The site on this DUF1783-domain-containing protein from Agaricomycotina posed a problem of mixed chemistry: a binder had to cover nonpolar side chains spread across strands and loops, reach a pair of tryptophans, and accommodate several positive charges.

Target sequence: MNAERLSSSVVQQLSSRLKLDPRLVPVLGERVRLEPRWWALGEPYISGAVNLLQGNVDVSFRIQGSRGKGTLYFTSIRQEKGAPFTILRFKVICDDGTVVSLLPNES

The starting design was a 65-residue minibinder with two helices: SPAEQRARRILRAMIRQFQSAHDELAREAAREGSVSPGEAALMRMLRLFIDAFRESLAELEREAS

Predicted complex (target, then binder):
């Protein structure tokens, strides 16, 4: 498997991208959190959660910052118990259509 | 309201599922005697998501009271 694996460098980039990503901040702003009152919008807001004991995480949910809103997608899998995890998807699709990848060094 | 009750159930289920996954990774690391950088990274990401879900649950509880 030559896909990206979760490593120390990847961890730092993931954490930084959620808080201070130079591409995400101009669109969503600061203090990003789950969309306030998402339950009042009438649609499924949080979807795709799975039990990691089977080796998959596939989740999406709405987020809102000071400047805008979007949907965060995170997908992580492993081929078998004990294998390293691979991040297949980590991105935000902003409501204006902008797609911001949070995977390391993707543009 | 029914929407708030549904949201509470969803958030609690997400927190429990993600916490369970985190705890299983921790048990795997304990059996190995160490935690790999990749496992540590995933466990930190799970904690970040759990925190976000807990913040949303706290907001819901404040508005429901």
């Amino acid at each position: 498997m030559n896909a990206e694996r979760l490593s120390s460098s990847v961890v730092q980039q993931l954490s930084s991208r959620l808080k201070l990503d130079p591409r995400l901040v101009p669109v969503l702003g600061e203090r990003v959190r789950l969309e306030p009152r998402w339950w009042a919008l009438g649609e499924p807001y949080i979807s795709g959660a799975v039990n990691l004991l089977q080796g998959n995480v596939d989740v999406s949910f709405r987020i809102q910052g000071s400047r805008g809103k979007g949907t965060l997608y995170f997908t992580s899998i492993r081929q078998e118990k004990g294998a390293p995890f691979t991040i297949l998807r980590f991105k935000v699709i902003c409501d204006d259509g902008t797609v911001v990848s949070l995977l390391p060094n993707e543009s | 309201s029914p929407a708030e009750q549904r949201a509470r159930r969803i958030l609690r289920a997400m927190i429990r599922q993600f916490q369970s996954a985190h705890d299983e990774l921790a048990r795997e690391a304990a059996r190995e005697g160490s935690v790999s950088p990749g496992e540590a990274a995933l466990m930190r990401m799970l904690r970040l998501f759990i925190d976000a879900f807990r913040e949303s649950l706290a907001e819901l509880e404040r508005e429901a009271s």

All structures and outcomes were computed, not measured. Each trial made one or more swaps in the incumbent, the best binder design up to that point, and was judged against it.

## Trial 1: Phe18Tyr

Binder Phe18, on the first helix, rested on target strand residues Val57 and Val59. With Phe18Tyr, predicted binding weakened sharply. The variant could not be placed reliably on the target, so its contacts were unknown. The added hydroxyl may have been costly to bury against valine side chains, which offer no hydrogen bond.

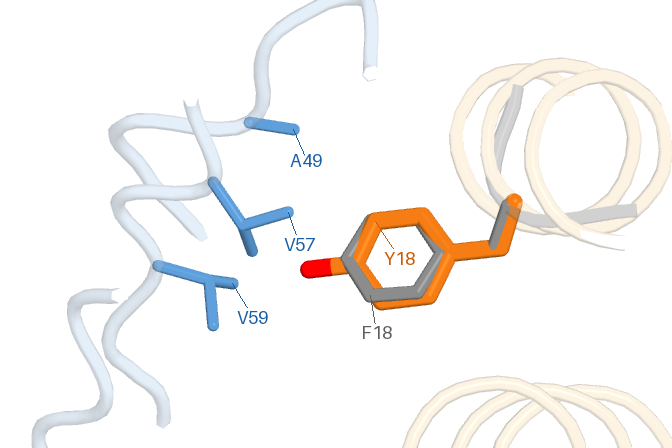
Phe18Tyr laid onto the incumbent's pose near target Ala49, Val57 and Val59, with the old side chain gray, the new one orange and target residues blue. Only one of the repeated predictions is pictured each time, with dashes for its possible hydrogen bonds; some don't hold up in repeat predictions, and the text doesn't count them.

## Trial 2: Glu55Lys

Binder Glu55, on the second helix, only grazed target Arg33. Once Glu55Lys was made, the modelled interaction was essentially preserved, and the incumbent stayed. Lys55 found no lasting partner, while binder Ala21 gained contact with target Val50 and binder Phe49 lost target Leu72. Tolerance of a charge reversal suggested that this position contributed little.

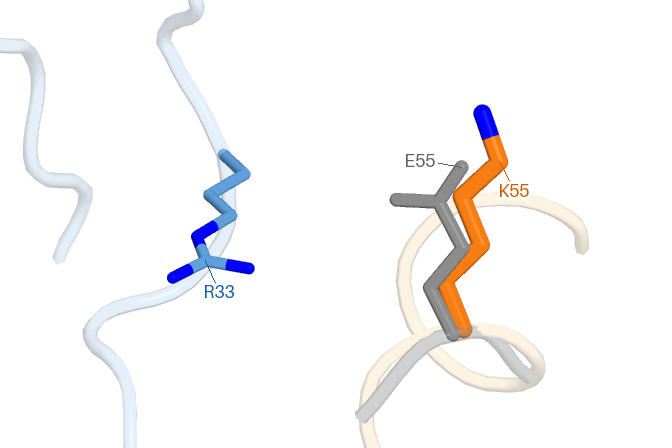
Glu55Lys beside target Arg33.

## Trial 3: Glu4Ile

Near the binder's N-terminus, Glu4 brushed target Trp39. The Glu4Ile variant showed better predicted binding and became the incumbent. Ile4 touched that tryptophan just as lightly, but binder Glu63 now lay against it and hydrogen-bonded to it. The benefit may therefore have been indirect, through the way the helix ends settled around the ring.

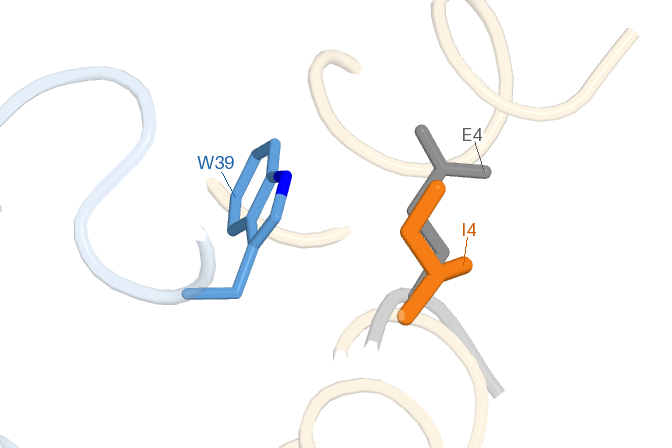
Glu4Ile beside target Trp39.

## Trial 4: Ala52Leu

Binder Ala52, on the second helix, scarcely reached target Leu34. Computed engagement of the target by the Ala52Leu variant intensified, and the swap was kept. The leucine lay against target Arg33 and Phe61, probably filling a space between loop and strand that a methyl group had left open.

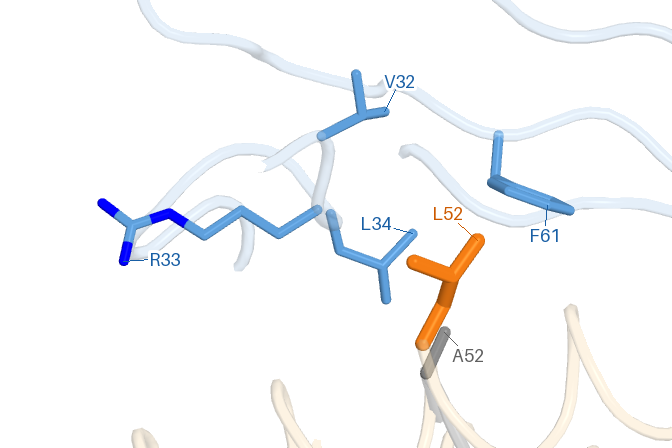
Ala52Leu among target Val32, Arg33, Leu34 and Phe61.

## Trial 5: Ala7Leu/Glu59Tyr

Binder Ala7 sat against target Trp38 and Trp39, while binder Glu59 touched target Pro36 and Trp39 and hydrogen-bonded to the backbone of target Arg37. With Ala7Leu/Glu59Tyr, predicted binding fell steeply, and no dependable pose emerged. Leucine could have crowded the tryptophans, or tyrosine could have broken the hydrogen bond, but the two effects could not be separated.

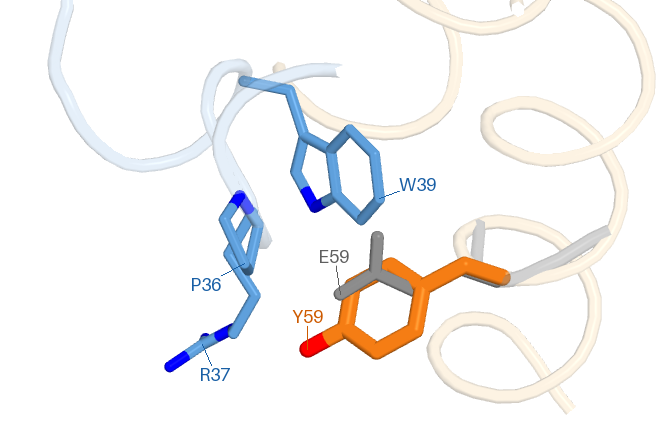
Glu59Tyr laid onto the incumbent's pose near target Pro36, Arg37 and Trp39.

## Trial 6: Ser20Asn

Binder Ser20, on the first helix, made glancing contact with the target's own Leu52. Once Ser20Asn was made, the predicted interaction remained about the same, and the swap was not adopted. Asparagine touched that leucine more fully, but a polar amide presumably had little to gain from a hydrocarbon neighbour.

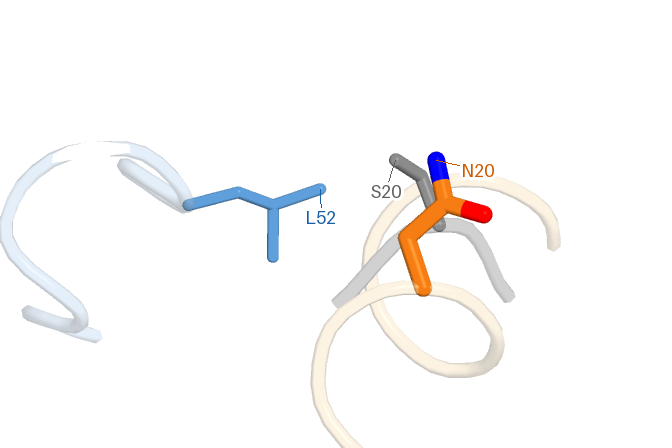
Ser20Asn beside target Leu52.

## Trial 7: Arg44Ile

Binder Arg44, on the second helix, had no consistent target partner in the incumbent. The Arg44Ile variant showed far poorer predicted binding. Ile44 met target Val11 and Leu14, while binder Glu59 lost target Pro36. These contacts did not explain so large a drop, and the new nonpolar packing was no guide to the outcome.

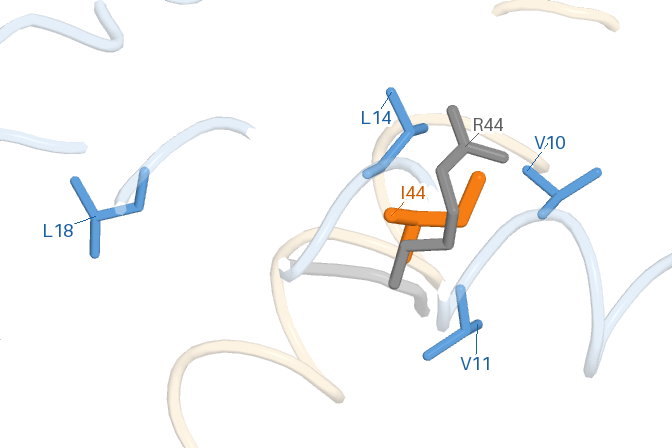
Arg44Ile near target Val10, Val11, Leu14 and Leu18.

## Trial 8: Phe53Asn

Binder Phe53, on the second helix, nestled among target Leu34, Ile46 and Phe61. Modelled engagement by the Phe53Asn variant waned drastically, leaving no trustworthy pose. A short polar side chain probably could not replace the nonpolar surface that the ring had buried.

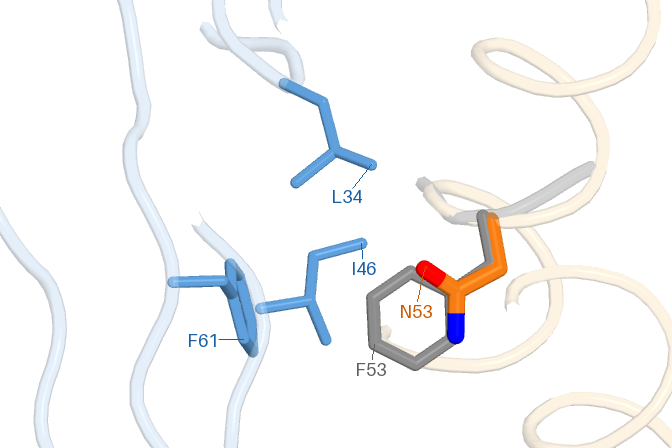
Phe53Asn laid onto the incumbent's pose among target Leu34, Ile46 and Phe61.

## Trial 9: Glu28Tyr/Phe53Leu

Binder Glu28, late in the first helix, formed a salt bridge with target Arg78 and touched target Lys81, while binder Phe53 occupied its nonpolar cluster. With Glu28Tyr/Phe53Leu, predicted binding weakened greatly. Tyr28 merely brushed target Gly82, and Leu53 hardly reached the ring's former partners. Binder Ile10 lost target Ile46, and target Phe61 exchanged contact with binder Leu52 for binder Phe18. The missing salt bridge, the underfilled cluster or both could have been responsible.

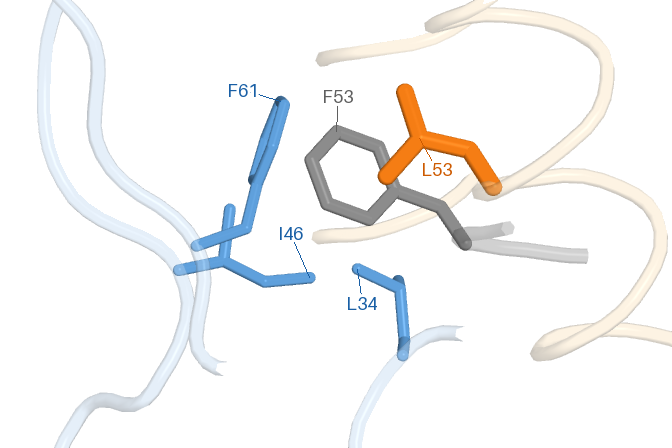
Phe53Leu among target Leu34, Ile46 and Phe61.

## Trial 10: Ala13Arg/Glu39Asn

Neither Ala13 on the binder's first helix nor Glu39 on its second held a stable target contact. Once Ala13Arg/Glu39Asn was made, the predicted interaction was strengthened, and both swaps were carried forward. Arg13 grazed target Gly48, Asn39 grazed target Phe85, and binder Arg31 no longer sat close to target Lys81. Relief of that like-charge repulsion may have helped, but neither swap could be credited alone.

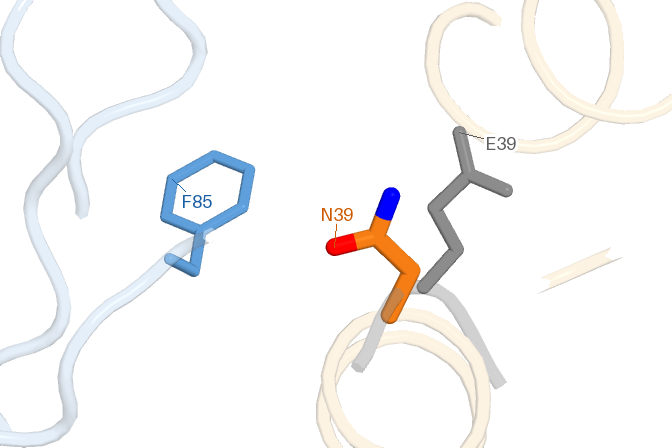
Glu39Asn beside target Phe85.

## Trial 11: Phe53Tyr

Binder Phe53 still contacted target Leu34, Ile46 and Phe61. The Phe53Tyr variant showed much poorer computed binding. Tyrosine kept target Leu34 and Phe61 but lost Ile46, and binder Glu59 lost a salt bridge to target Arg33. Taken with the asparagine and leucine variants, this suggested a pocket suited to a large ring with no polar group.

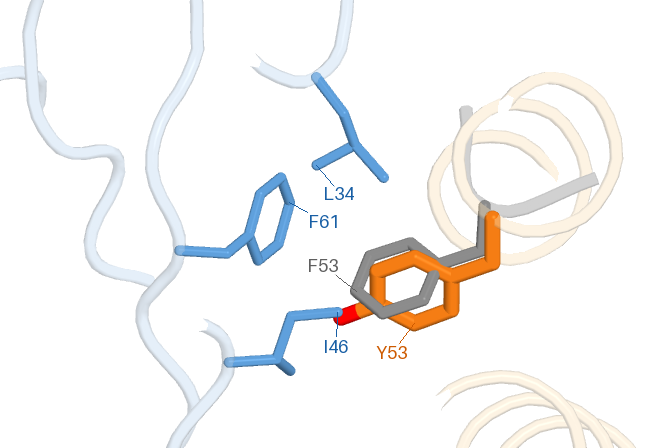
Phe53Tyr among target Leu34, Ile46 and Phe61.

## Trial 12: Phe18Tyr

In the updated incumbent, binder Phe18 lay on target Val50 and Val59. Predicted engagement by the Phe18Tyr variant again waned severely. The binder shifted, Tyr18 retained only target Val50, and binder Ile10 and Glu63 lost their packing against target Ile46 and Arg37, respectively. A similar result in two backgrounds supported the inference that the valine patch disfavored a hydroxyl.

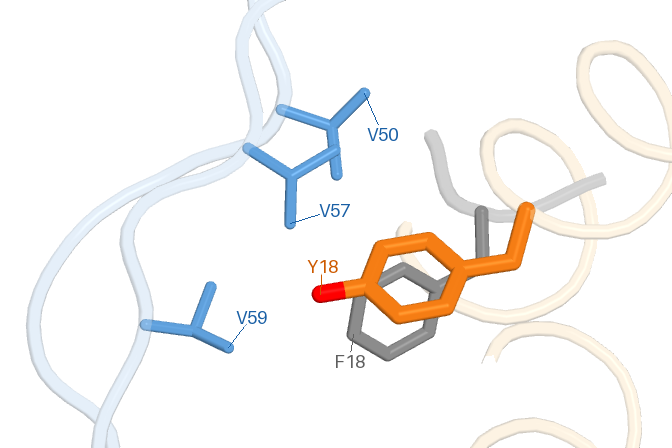
Phe18Tyr near target Val50, Val57 and Val59.

## Trial 13: Leu11Ala

Binder Leu11, on the first helix, leaned on target Trp38. With Leu11Ala, modelled binding weakened. Alanine kept no regular contact, and binder Glu63 no longer packed against target Arg37. The leucine's length was probably needed to cover its share of the tryptophan ring.

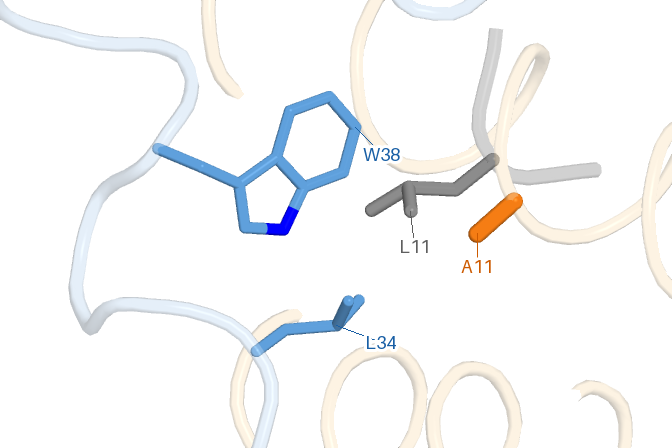
Leu11Ala near target Leu34 and Trp38.

## Trial 14: Ile4Trp

Binder Ile4 was in light contact with target Trp39. Once Ile4Trp was made, the predicted interaction was undermined, so isoleucine stayed. The new ring did not settle against the target tryptophan or any other target residue. Isoleucine had now outranked both glutamate and tryptophan, although its own faint contact did not explain why.

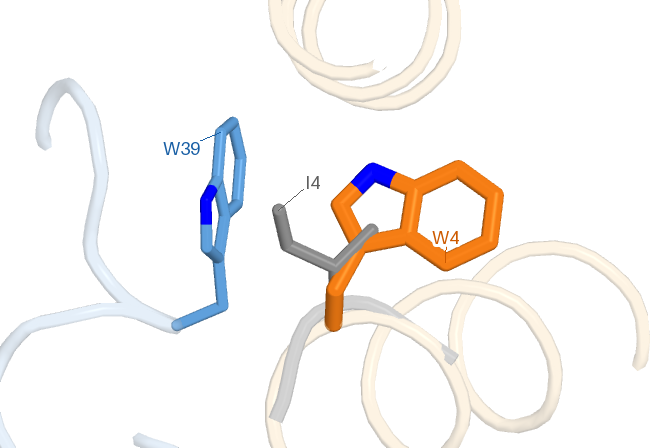
Ile4Trp near target Trp39.

## Trial 15: Ala7Gly/Ser56Glu

Binder Ala7 touched target Trp38 and Trp39, and binder Ser56 lay against target Leu34 while hydrogen-bonding to Trp38. The Ala7Gly/Ser56Glu variant showed poorer predicted binding. Glu56 kept the serine's contacts and added packing against target Trp38 and a salt bridge to target Arg33. Gly7 only skimmed the tryptophans, though binder Ala3 and Ile4 closed on target Trp39. Glycine's missing methyl and low helix propensity may have outweighed these additions, but the glutamate could also have carried a cost.

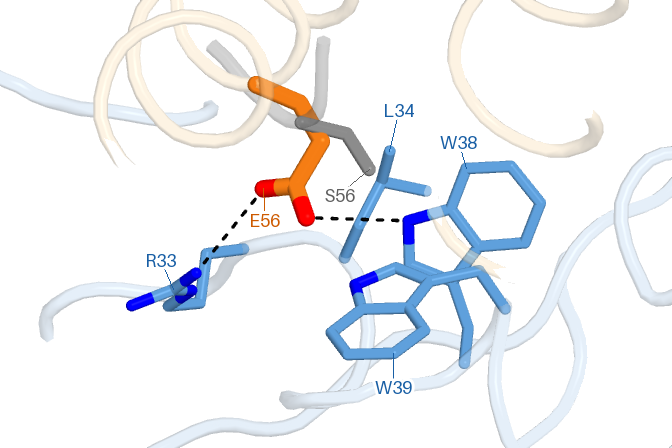
Ser56Glu among target Arg33, Leu34, Trp38 and Trp39.

## Trial 16: Gln17Phe

Binder Gln17, on the first helix, rested against target Val50. Computed engagement by the Gln17Phe variant waned. The new ring reached target Val50 and Val57, but binder Phe18 lost target Val50 and Val59, and the salt bridge from binder Glu59 to target Arg33 disappeared. The adjacent phenylalanines seemed to compete for one patch.

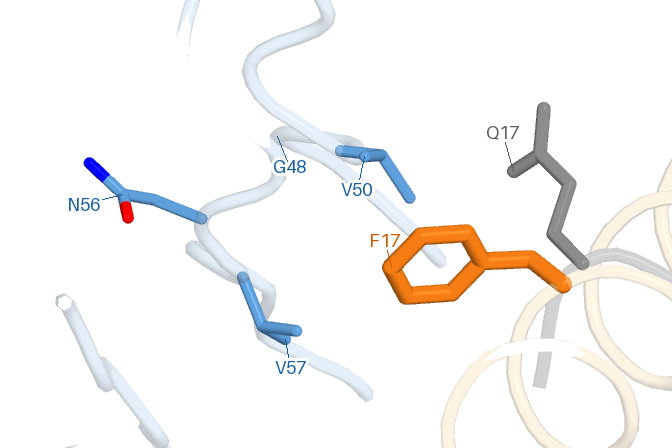
Gln17Phe near target Gly48, Val50, Asn56 and Val57.

## Trial 17: Arg13His

Binder Arg13 just reached target Gly48. With Arg13His, predicted binding held roughly steady, and arginine was retained. Histidine made no persistent contact. Binder Leu48 gained target Lys19, while binder Glu59 lost its salt bridge to target Arg33 and binder Glu63 its packing against target Arg37. Arginine itself thus appeared dispensable here.

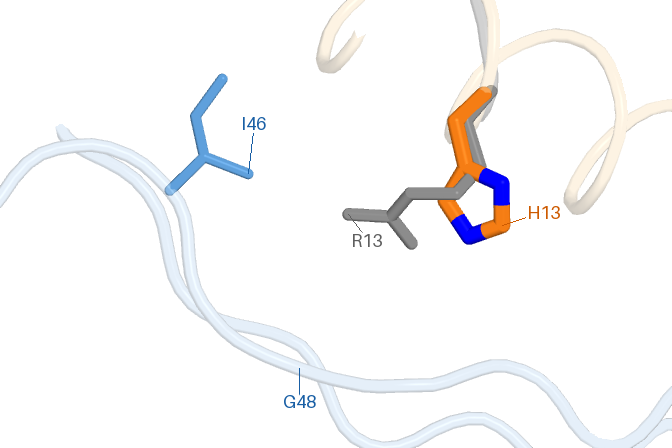
Arg13His near target Ile46 and Gly48.

## Trial 18: Met45Ala

Binder Met45, on the second helix, lay against target strand residues Phe74 and Phe90. Once Met45Ala was made, the modelled interaction was strengthened, and the variant became the incumbent. Alanine kept both partners, and binder Phe49 now reached target Phe90 too. The smaller side chain probably let the helix sit more snugly on these rings.

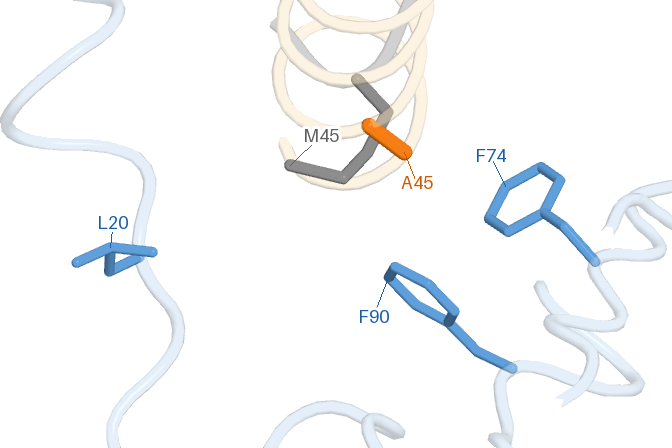
Met45Ala near target Leu20, Phe74 and Phe90.

## What the target favored

The best design carried Glu4Ile/Ala13Arg/Glu39Asn/Met45Ala/Ala52Leu and was predicted to bind far better than the start, with a confidently modelled interface.

Its sequence was: SPAIQRARRILRRMIRQFQSAHDELAREAAREGSVSPGNAALMRALRLFIDLFRESLAELEREAS

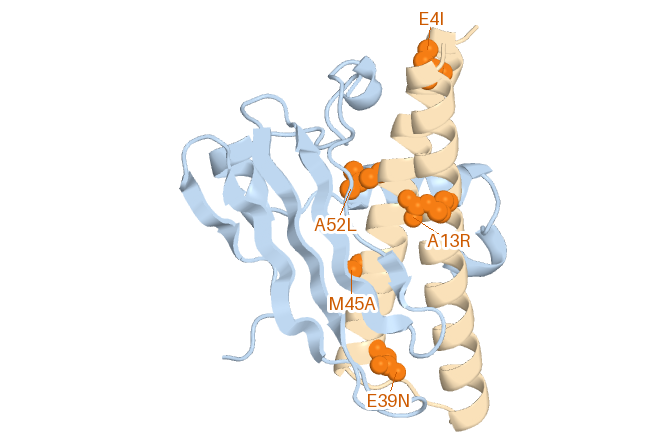
The whole final complex, with the target pale blue, the binder pale orange and side chains that differ from the start as orange spheres.

The predictions favored phenylalanine at binder positions 18 and 53, the first on target Val50 and Val59 and the second among target Leu34, Ile46 and Phe61. Around them, size had to suit the location: leucine outranked alanine at binder positions 11 and 52, whereas alanine outranked methionine at 45. Binder Leu42 and Phe49 also covered target aromatics but were never varied.

At target Trp38 and Trp39, the preferred arrangement combined binder Ile4, Ala7 and Leu11 with a hydrogen bond from Ser56. Other polar links were salt bridges from binder Glu28 and Glu63 to target Arg78 and Arg37, and hydrogen bonds from binder Asn39 and Glu59 to the target backbone, though none was tested alone. Binder positions 13, 20 and 55 each tolerated an alternative polar residue.

The predictions argued against a hydroxyl on either key phenylalanine, a small polar residue at binder position 53, a competing ring at 17, tryptophan at 4 and isoleucine at 44. They favored a close nonpolar fit that left neighbouring contacts intact over simply adding hydrophobic bulk.